A minibinder for ribosomal RNA small subunit methyltransferase G

The starting design is a 63-residue minibinder with this sequence: MIYFKAGFNFFFFKQILEKFNGGISEEEAKKLFKEFRKKVKDELLSYDEVPKAIKKFLKEYLK

Its target is ribosomal RNA small subunit methyltransferase G from Luteitalea sp.: MAVPLAQAERAEARIERRARIVGLELDPDLCRRLASYLSLLCHWNRRINLAAFDDADKAIDRLIIEPLLAVQWVPADAASLIDIGSGGGSPAIPLRLALPRLAVVMVEARVRKAAFLREASRRLSLKDVRVERARFEDLARDPDFAGRMDLLTIRAVRVGTPQLHGLQNFLRPGGLLLWFRGQADEDRIPDVPVLQVAAEGALVPALGSRLLVLRKVNVPRGTVE

The two are predicted to dock like this:
Amino acid sequence: MAVPLAQAERAEARIERRARIVGLELDPDLCRRLASYLSLLCHWNRRINLAAFDDADKAIDRLIIEPLLAVQWVPADAASLIDIGSGGGSPAIPLRLALPRLAVVMVEARVRKAAFLREASRRLSLKDVRVERARFEDLARDPDFAGRMDLLTIRAVRVGTPQLHGLQNFLRPGGLLLWFRGQADEDRIPDVPVLQVAAEGALVPALGSRLLVLRKVNVPRGTVE
Amino acid sequence: MIYFKAGFNFFFFKQILEKFNGGISEEEAKKLFKEFRKKVKDELLSYDEVPKAIKKFLKEYLK
């Protein structure tokens, strides 16, 4: 189940092979850093429940490959990301490793999970990454966080209409919410008028995972000009 | 560095296209994307290379 630290080289090779199955190529340095993240996550997961592990391939697909595939929906000029309910750091940390220019805020209310995120950021030498230990609902009402983010990611967070309405406050006009959805997350998208579906795509076919992309629409009194 | 086979997806292409020429309809954008994908079908392009490849394609195709 867990990937031992002594097998980081094997983890690199496995990550590389899983990536190639879905049409990705990773340079060796990126593979090594992703393997280090996975190893650290597995180590901490023995003591705190950061992520569900079924088997090594499924874990790599869910935790590593899905975020990397999502890069295709990240605009070329995106510079900032807020990740909601970050938990064990996926998708935020893999995205940051793949796109080093992103400034990242990870929001995590649980003290032990936030401590892991801070330690992982330190161990991976991630600059311009910070962890906000807060409930995202409270942070969404904070003016210091209003309207500033290019990207927002959510995964494994219960999100209905009230939550989406709050979350869109983080985004600048035209910003994107990237919603990682699994097989059980079928259906209806909550109706929040300022968030319009911009795209939806498959991530890892074997997992039935999908990415839903919502764009914050600039709605100044009913006209766009 | 992360590299993708056969370029990226339509969403990424459209974002670059809109900056290059914002007057193109969704249907025309899809046609252009299909032609772009044919051109880069077997190329392995990084995240930083894809915008350049799209801009080069658009300059040649829309002149």

Every structure and binding effect described here comes from computation, and none has been measured.

The binder's opening loop runs along a target loop, with M1, Y3 and K5 making main-chain hydrogen bonds to target D27, E25 and G23. Binder I2, F4, F8 and N9 cover a patch extending from target L24 and L26 to the helix bearing V71, Q72 and W73. On the binder's first helix, F11 lies against target W73, L176, A198 and A199, while F12 covers target Q72 and V74 to A76. Y47, on the third helix, reaches that same target loop. Salt bridges join binder K19 to target D77 and binder D48 to target R101. Each mutant is made from the current lead and compared with it, beginning with this design.

1. What does F4M+F12Q do to the starting design? Predicted affinity falls. Methionine at position 4 still meets target L24 and Q72 but misses V71. Glutamine at position 12 only grazes target Q72 and V74, where phenylalanine also covers P75 and A76. Both changes give up a broad nonpolar ring, so thinner packing is a likely cause, though their shares cannot be separated.

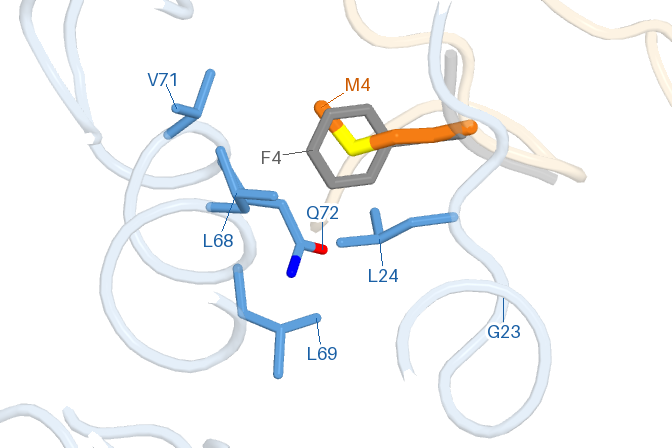
F4M near target L24, V71 and Q72, with the old side chain in gray, the new one in orange and target residues in blue. Only one of the repeated predictions is pictured each time, with dashes for its possible hydrogen bonds; the text counts only contacts that most of the models share.

2. How does F4H+Y47M fare? It is predicted to impair binding severely, and the mutant cannot be placed reliably on the target. Histidine brings polarity to the spot where F4 meets target L24 and V71. Methionine lacks the hydroxyl of Y47, a residue that hydrogen-bonds to the backbone of target V74 and P75. Either change could contribute.

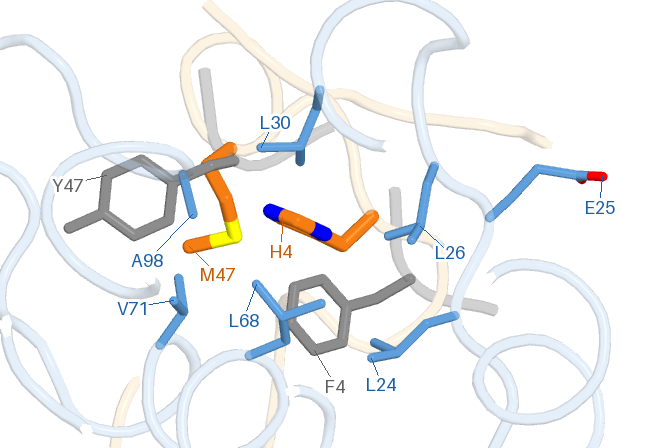
F4H+Y47M, with target L24, L26, L68 and V71.

3. Suppose the changes are N9F+Y47H: which way does the prediction go? Predicted affinity falls steeply, and no dependable bound structure emerges. In the current lead, loop residue N9 touches target Q72 and W73, while Y47 rests against target V71, A76 and L99. One side chain grows bulkier and the other shorter, but without new contacts to inspect, the loss cannot be assigned to either.

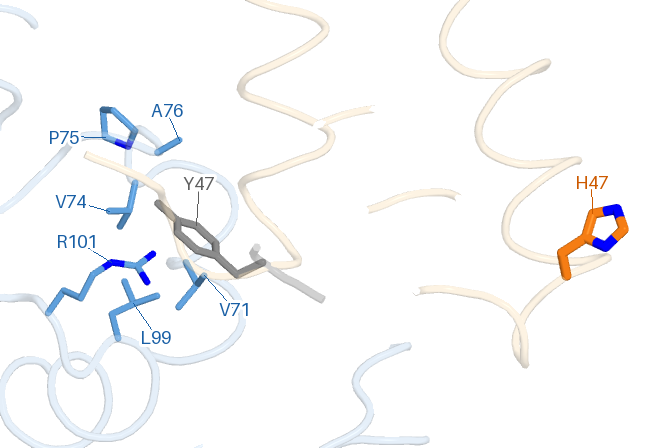
Y47H laid onto the earlier design's pose, beside target V71, V74, P75 and L99.

4. What about F4Q+F11Y? This pair is predicted to be very damaging, leaving the binder's position uncertain. Glutamine offers a polar amide where F4 meets target L24, V71 and Q72. Tyrosine adds a hydroxyl to the ring lying among target W73, L176, A198 and A199. Burying polar groups without partners is costly, which may be the trouble at these largely nonpolar sites.

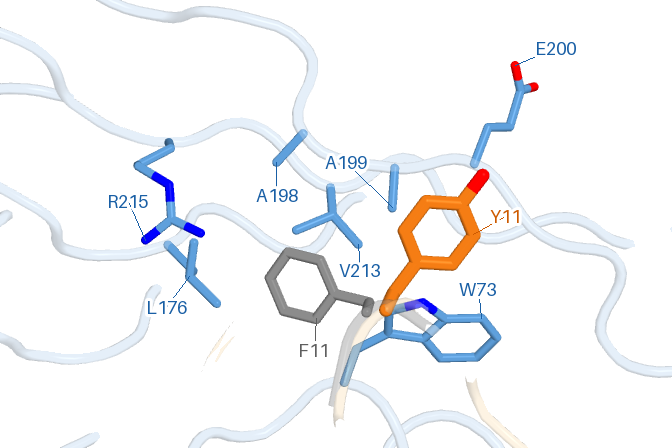
F11Y among target W73, L176, A198 and A199.

5. Where does M1S+N9L take us? It is predicted to impair binding. Serine preserves the hydrogen bonding to target D27 but loses methionine's packing there. Leucine merely brushes target Q72, whereas N9 sits against both Q72 and W73, and binder F12 also slips off target V74. The looser fit around this stretch of the target may explain the decline.

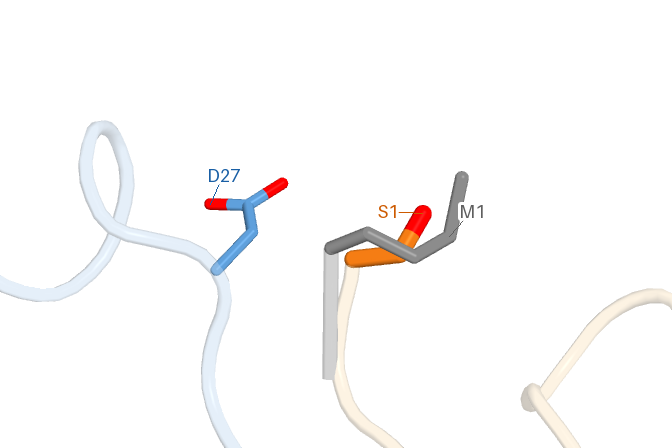
M1S beside target D27.

6. And what happens with M1S+I2V? Predicted affinity rises, and this mutant becomes the current lead. S1 again keeps the hydrogen bonds to target D27. The smaller valine holds on to target L24 and L26 while giving up L68, and binder Y47 gains packing against target V74. Perhaps a trimmer loop lets the binder settle better. Since M1S appears in both a loss and a gain, its partner seems to matter, although serine's own effect remains unknown.

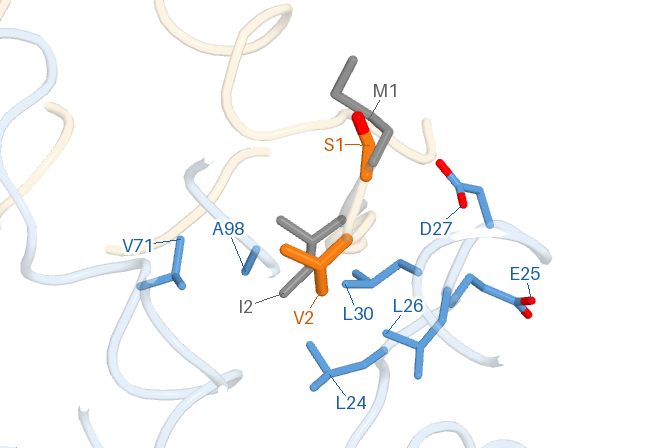
M1S+I2V along target L24, E25, L26 and D27.

7. How does the current lead respond to Q15E+Y47H? Its predicted affinity falls a long way, with no trustworthy placement on the target. Q15, on the first helix, touches target P75 and hydrogen-bonds to the backbone of A76, so both changes alter residues holding the same target loop. Disturbing them together might loosen that hold, but there are no new contacts to confirm this.

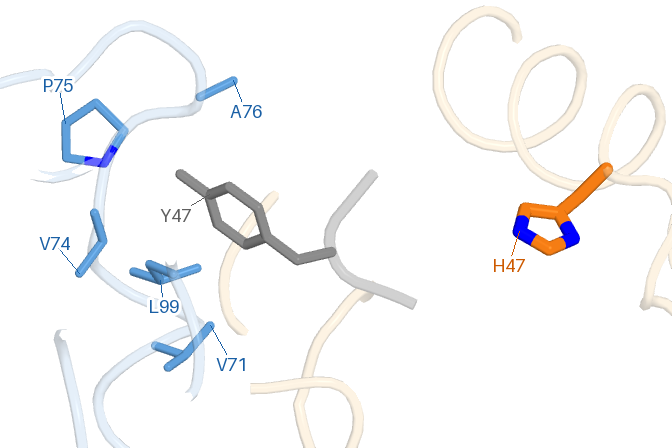
Y47H superimposed on the earlier design's pose, near target V74, P75 and A76.

8. What would you expect from Q15D+L44M? The pair is predicted to improve binding, and both changes are carried forward. Aspartate gives up glutamine's contacts with target P75 and A76 and sits near target D77, where like charges would ordinarily repel. Methionine, in a binder loop, leans on target E25 just as leucine does. These contacts do not explain the gain.

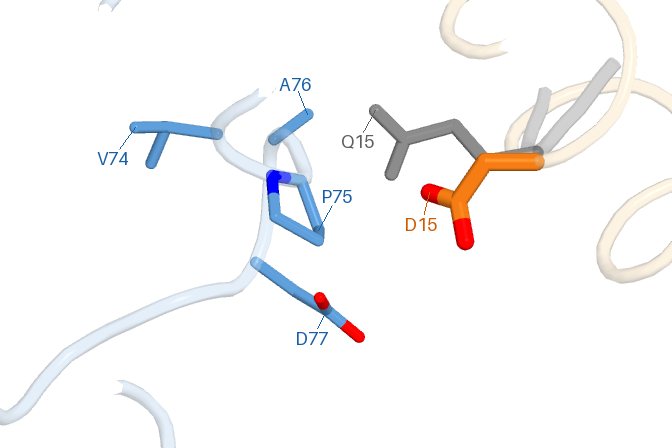
Q15D next to target P75, A76 and D77.

9. What follows from M44K+Y47R? A large fall in predicted affinity follows, and the bound arrangement is unresolved. Lysine could in principle pair with target E25, the neighbour of M44, but nothing shows that it does. Arginine puts a flexible, charged chain where Y47 meets target V71 and L99, plausibly a poor match for those nonpolar side chains.

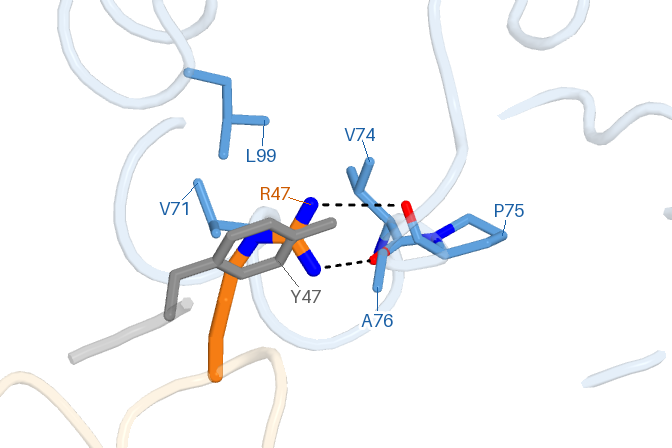
Y47R facing target V71, V74, P75 and L99.

10. What is the effect of F12I+E18D, both on the first helix? The changes are predicted to be tolerated, with little difference either way, so the current lead stays. Isoleucine touches target W73 and V74 in place of V74 and A76, and neither acid at position 18 has a lasting target contact. Binder F8 gains target W73 while F4 loses target L24 and V71, so the shifts in packing may roughly cancel.

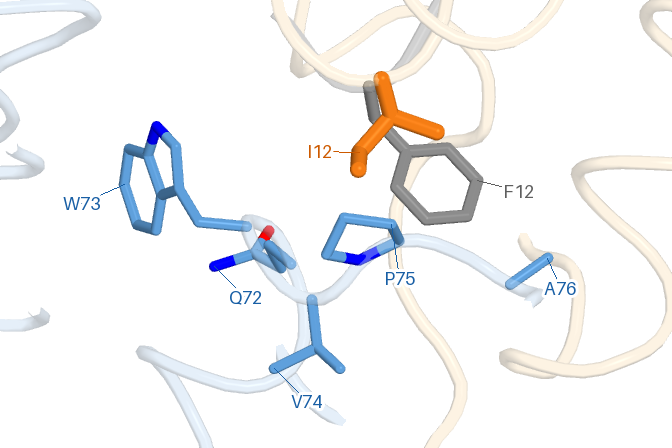
F12I alongside target W73, V74 and A76.

11. How does K19Y+M44T turn out? It is predicted to be highly damaging, and no convincing complex is found. Tyrosine cannot supply the positive charge that K19 offers target D77, and threonine has less reach than the methionine lying on target E25. Losing the salt bridge is a reasonable suspect, especially with binder D15 near D77, but this mutant does not isolate it.

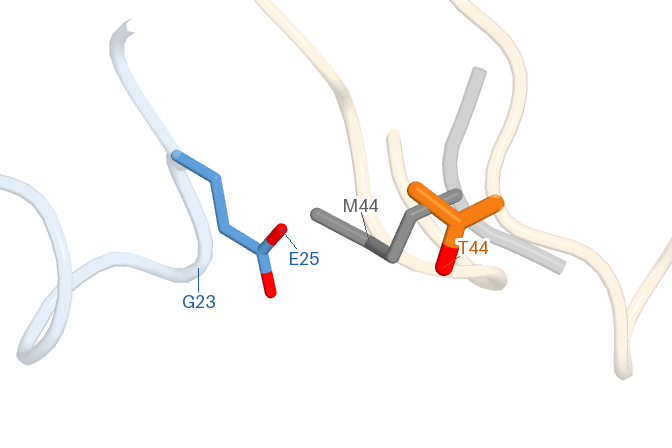
M44T near target G23 and E25.

12. What if the opening loop takes Y3D+N9H? Predicted affinity falls sharply, and where the binder sits becomes unclear. Y3 both pairs with the backbone of target E25 and rests against that residue, so aspartate would bring less surface and a potentially repelling charge. Histidine may also disturb the fit of N9, which in the current lead hydrogen-bonds to the backbone of target Q72 and touches W73.

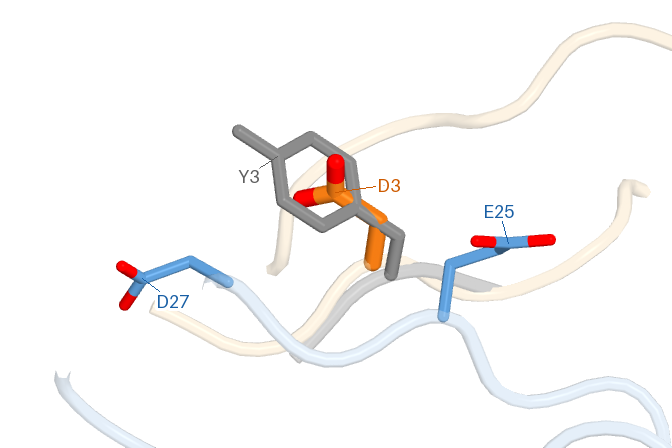
Y3D beside target E25 and D27.

13. Which way does F4L+F12D move the design? It is predicted to impair binding greatly, with no reliable model of the complex. Leucine stays nonpolar but is smaller than the ring spanning target L24, V71 and Q72. Aspartate puts a charge where F12 covers target V74 and A76. That is the harsher change chemically, though both may count.

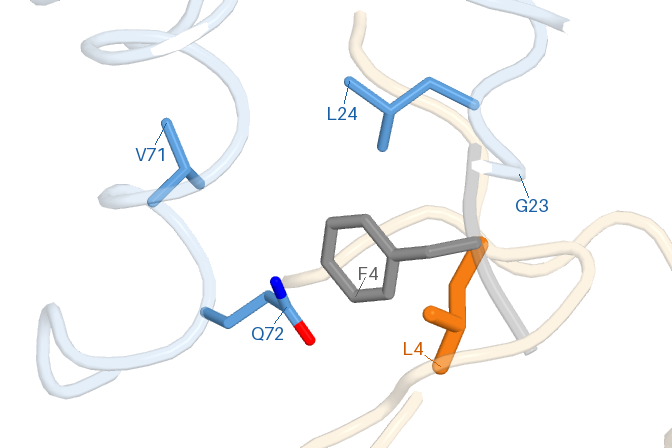
F4L with target L24, V71 and Q72.

14. What comes of Y47H+P51A, both on the third helix? This combination is predicted to be advantageous and becomes the current lead. Histidine retains target V71, L99 and the hydrogen bond to the V74 backbone, loses the bond to P75, and adds contact with A76. Position 51 only skims target A76, before and after. Elsewhere, binder F4 reaches target L68, I16 meets target A76, and D15 forms a salt bridge with target R215. Y47H also appears in two heavy predicted losses, so its setting seems to matter. Replacing proline may relax the helix and help seat histidine, but the other accompanying residues differ too.

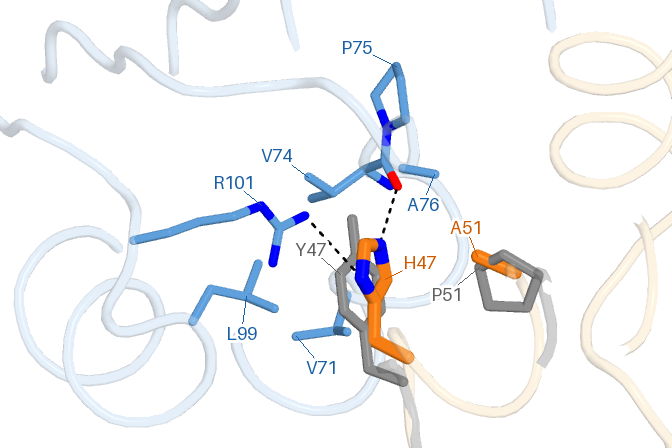
Y47H+P51A near target V71, V74, A76 and L99.

15. How does H47Q+D48N compare? Predicted affinity is about level, and the current lead is kept. Glutamine touches target V71 and hydrogen-bonds to target R101 and the backbones of V71 and V74, but leaves A76 and L99. Neutral N48 loses the salt bridge to R101, while binder F4 and I16 lose target L68 and A76, respectively. The new hydrogen bonds may offset these losses.

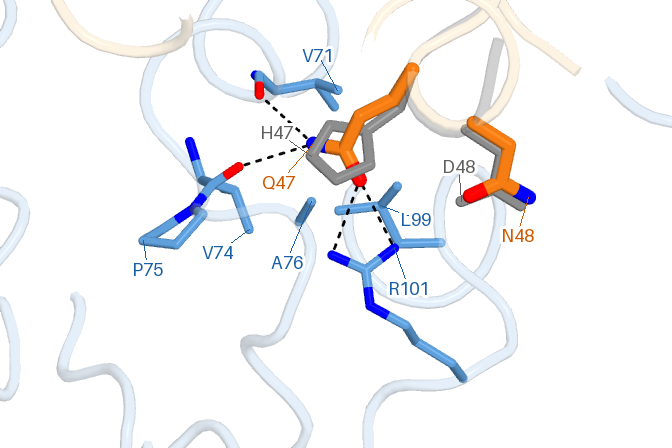
H47Q+D48N with target V71, V74 and R101.

16. What do the charge reversals E26K+E28R bring? They are predicted to leave binding essentially unchanged and are not carried forward. Both positions lie on the binder's second helix and have no persistent target contact with either charge, which probably explains their small influence. Binder F4 loses target L68 and H47 loses target A76, apparently at little cost.

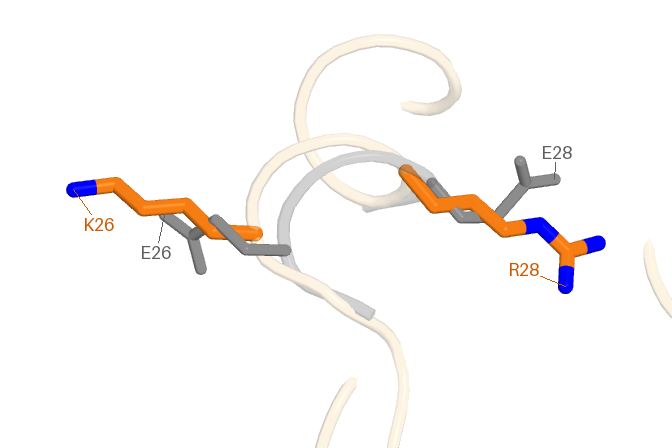
E26K+E28R on the binder, with no target residue close enough to be drawn.

17. Where does F4L+F11Y land? Predicted affinity falls. Leucine keeps target L24 and Q72 but misses L68 and V71. Tyrosine remains at the F11 site without reaching target V213, and the salt bridge between binder D15 and target R215 disappears. New contacts from binder V2 to target V71 and from N9 to target Q72 seem insufficient to compensate. Like methionine earlier, leucine covers less of the target than F4 does.

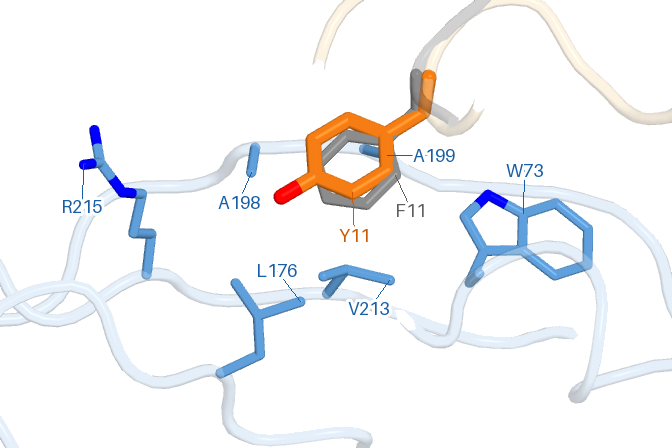
F11Y amid target W73, L176, V213 and R215.

18. What is the result of V2T+A51L? The pair is predicted to be severely damaging. Threonine keeps valine's contacts with target L24 and L26 but brings a hydroxyl to those nonpolar neighbours. Leucine presses on target A76, which alanine hardly reaches. Meanwhile binder I16 loses A76, F11 loses target V213, and D15 loses its salt bridge to target R215. An awkwardly buried hydroxyl, extra bulk shifting the binder, or both could be responsible.

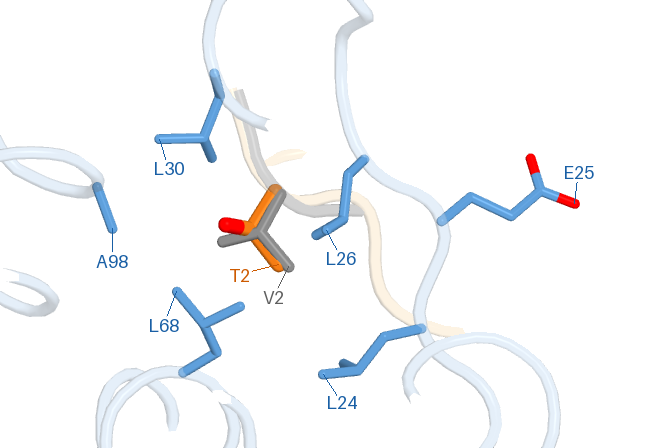
V2T beside target L24, L26 and L68.

The best design overall is mutant 14, which carries M1S+I2V+Q15D+L44M+Y47H+P51A. Its predicted binding is far better than that of the starting design, and its interface is modelled with confidence. Its sequence is: SVYFKAGFNFFFFKDILEKFNGGISEEEAKKLFKEFRKKVKDEMLSHDEVAKAIKKFLKEYLK

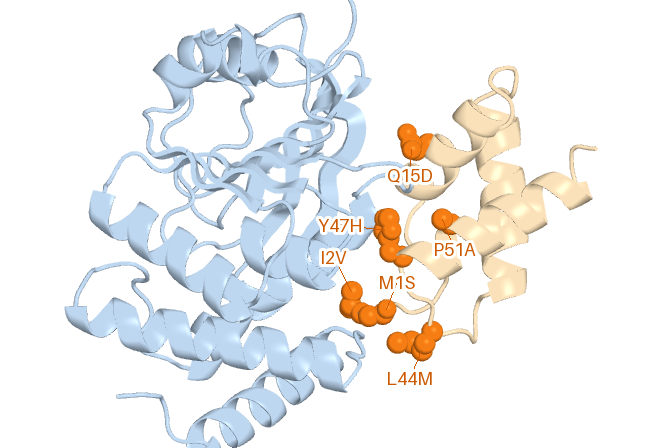
The final complex, with the target in pale blue, the binder in pale orange and side chains that differ from the start as orange spheres.

What, then, does this target want from a binder? The predictions favor an opening loop whose backbone pairs with target E25 and D27, with serine acceptable at position 1, a compact nonpolar valine at 2 and tyrosine at 3. They favor phenylalanines at binder positions 4, 8 and 11, covering the surface from target L24 across V71 and W73 to V213, with asparagine at 9 bonding to the target backbone. Position 12 appears to need a nonpolar side chain, either phenylalanine or isoleucine.

At binder position 47, the favored side chains both touch target V71 and hydrogen-bond to the backbone at V74. Tyrosine does this, as do histidine and glutamine in designs with alanine at 51. Around this core, the best model pairs binder D15 with target R215, K19 with target D77 and D48 with target R101, though that last pairing looks replaceable. Binder M44 rests on target E25.

The predictions argue against smaller side chains at position 4, added polarity at 2, 4, 11 or 12, an acid at 3, methionine or arginine at 47, bulk at 51 and loss of the positive charge at 19. Because every change comes paired with another, each of these preferences remains an inference.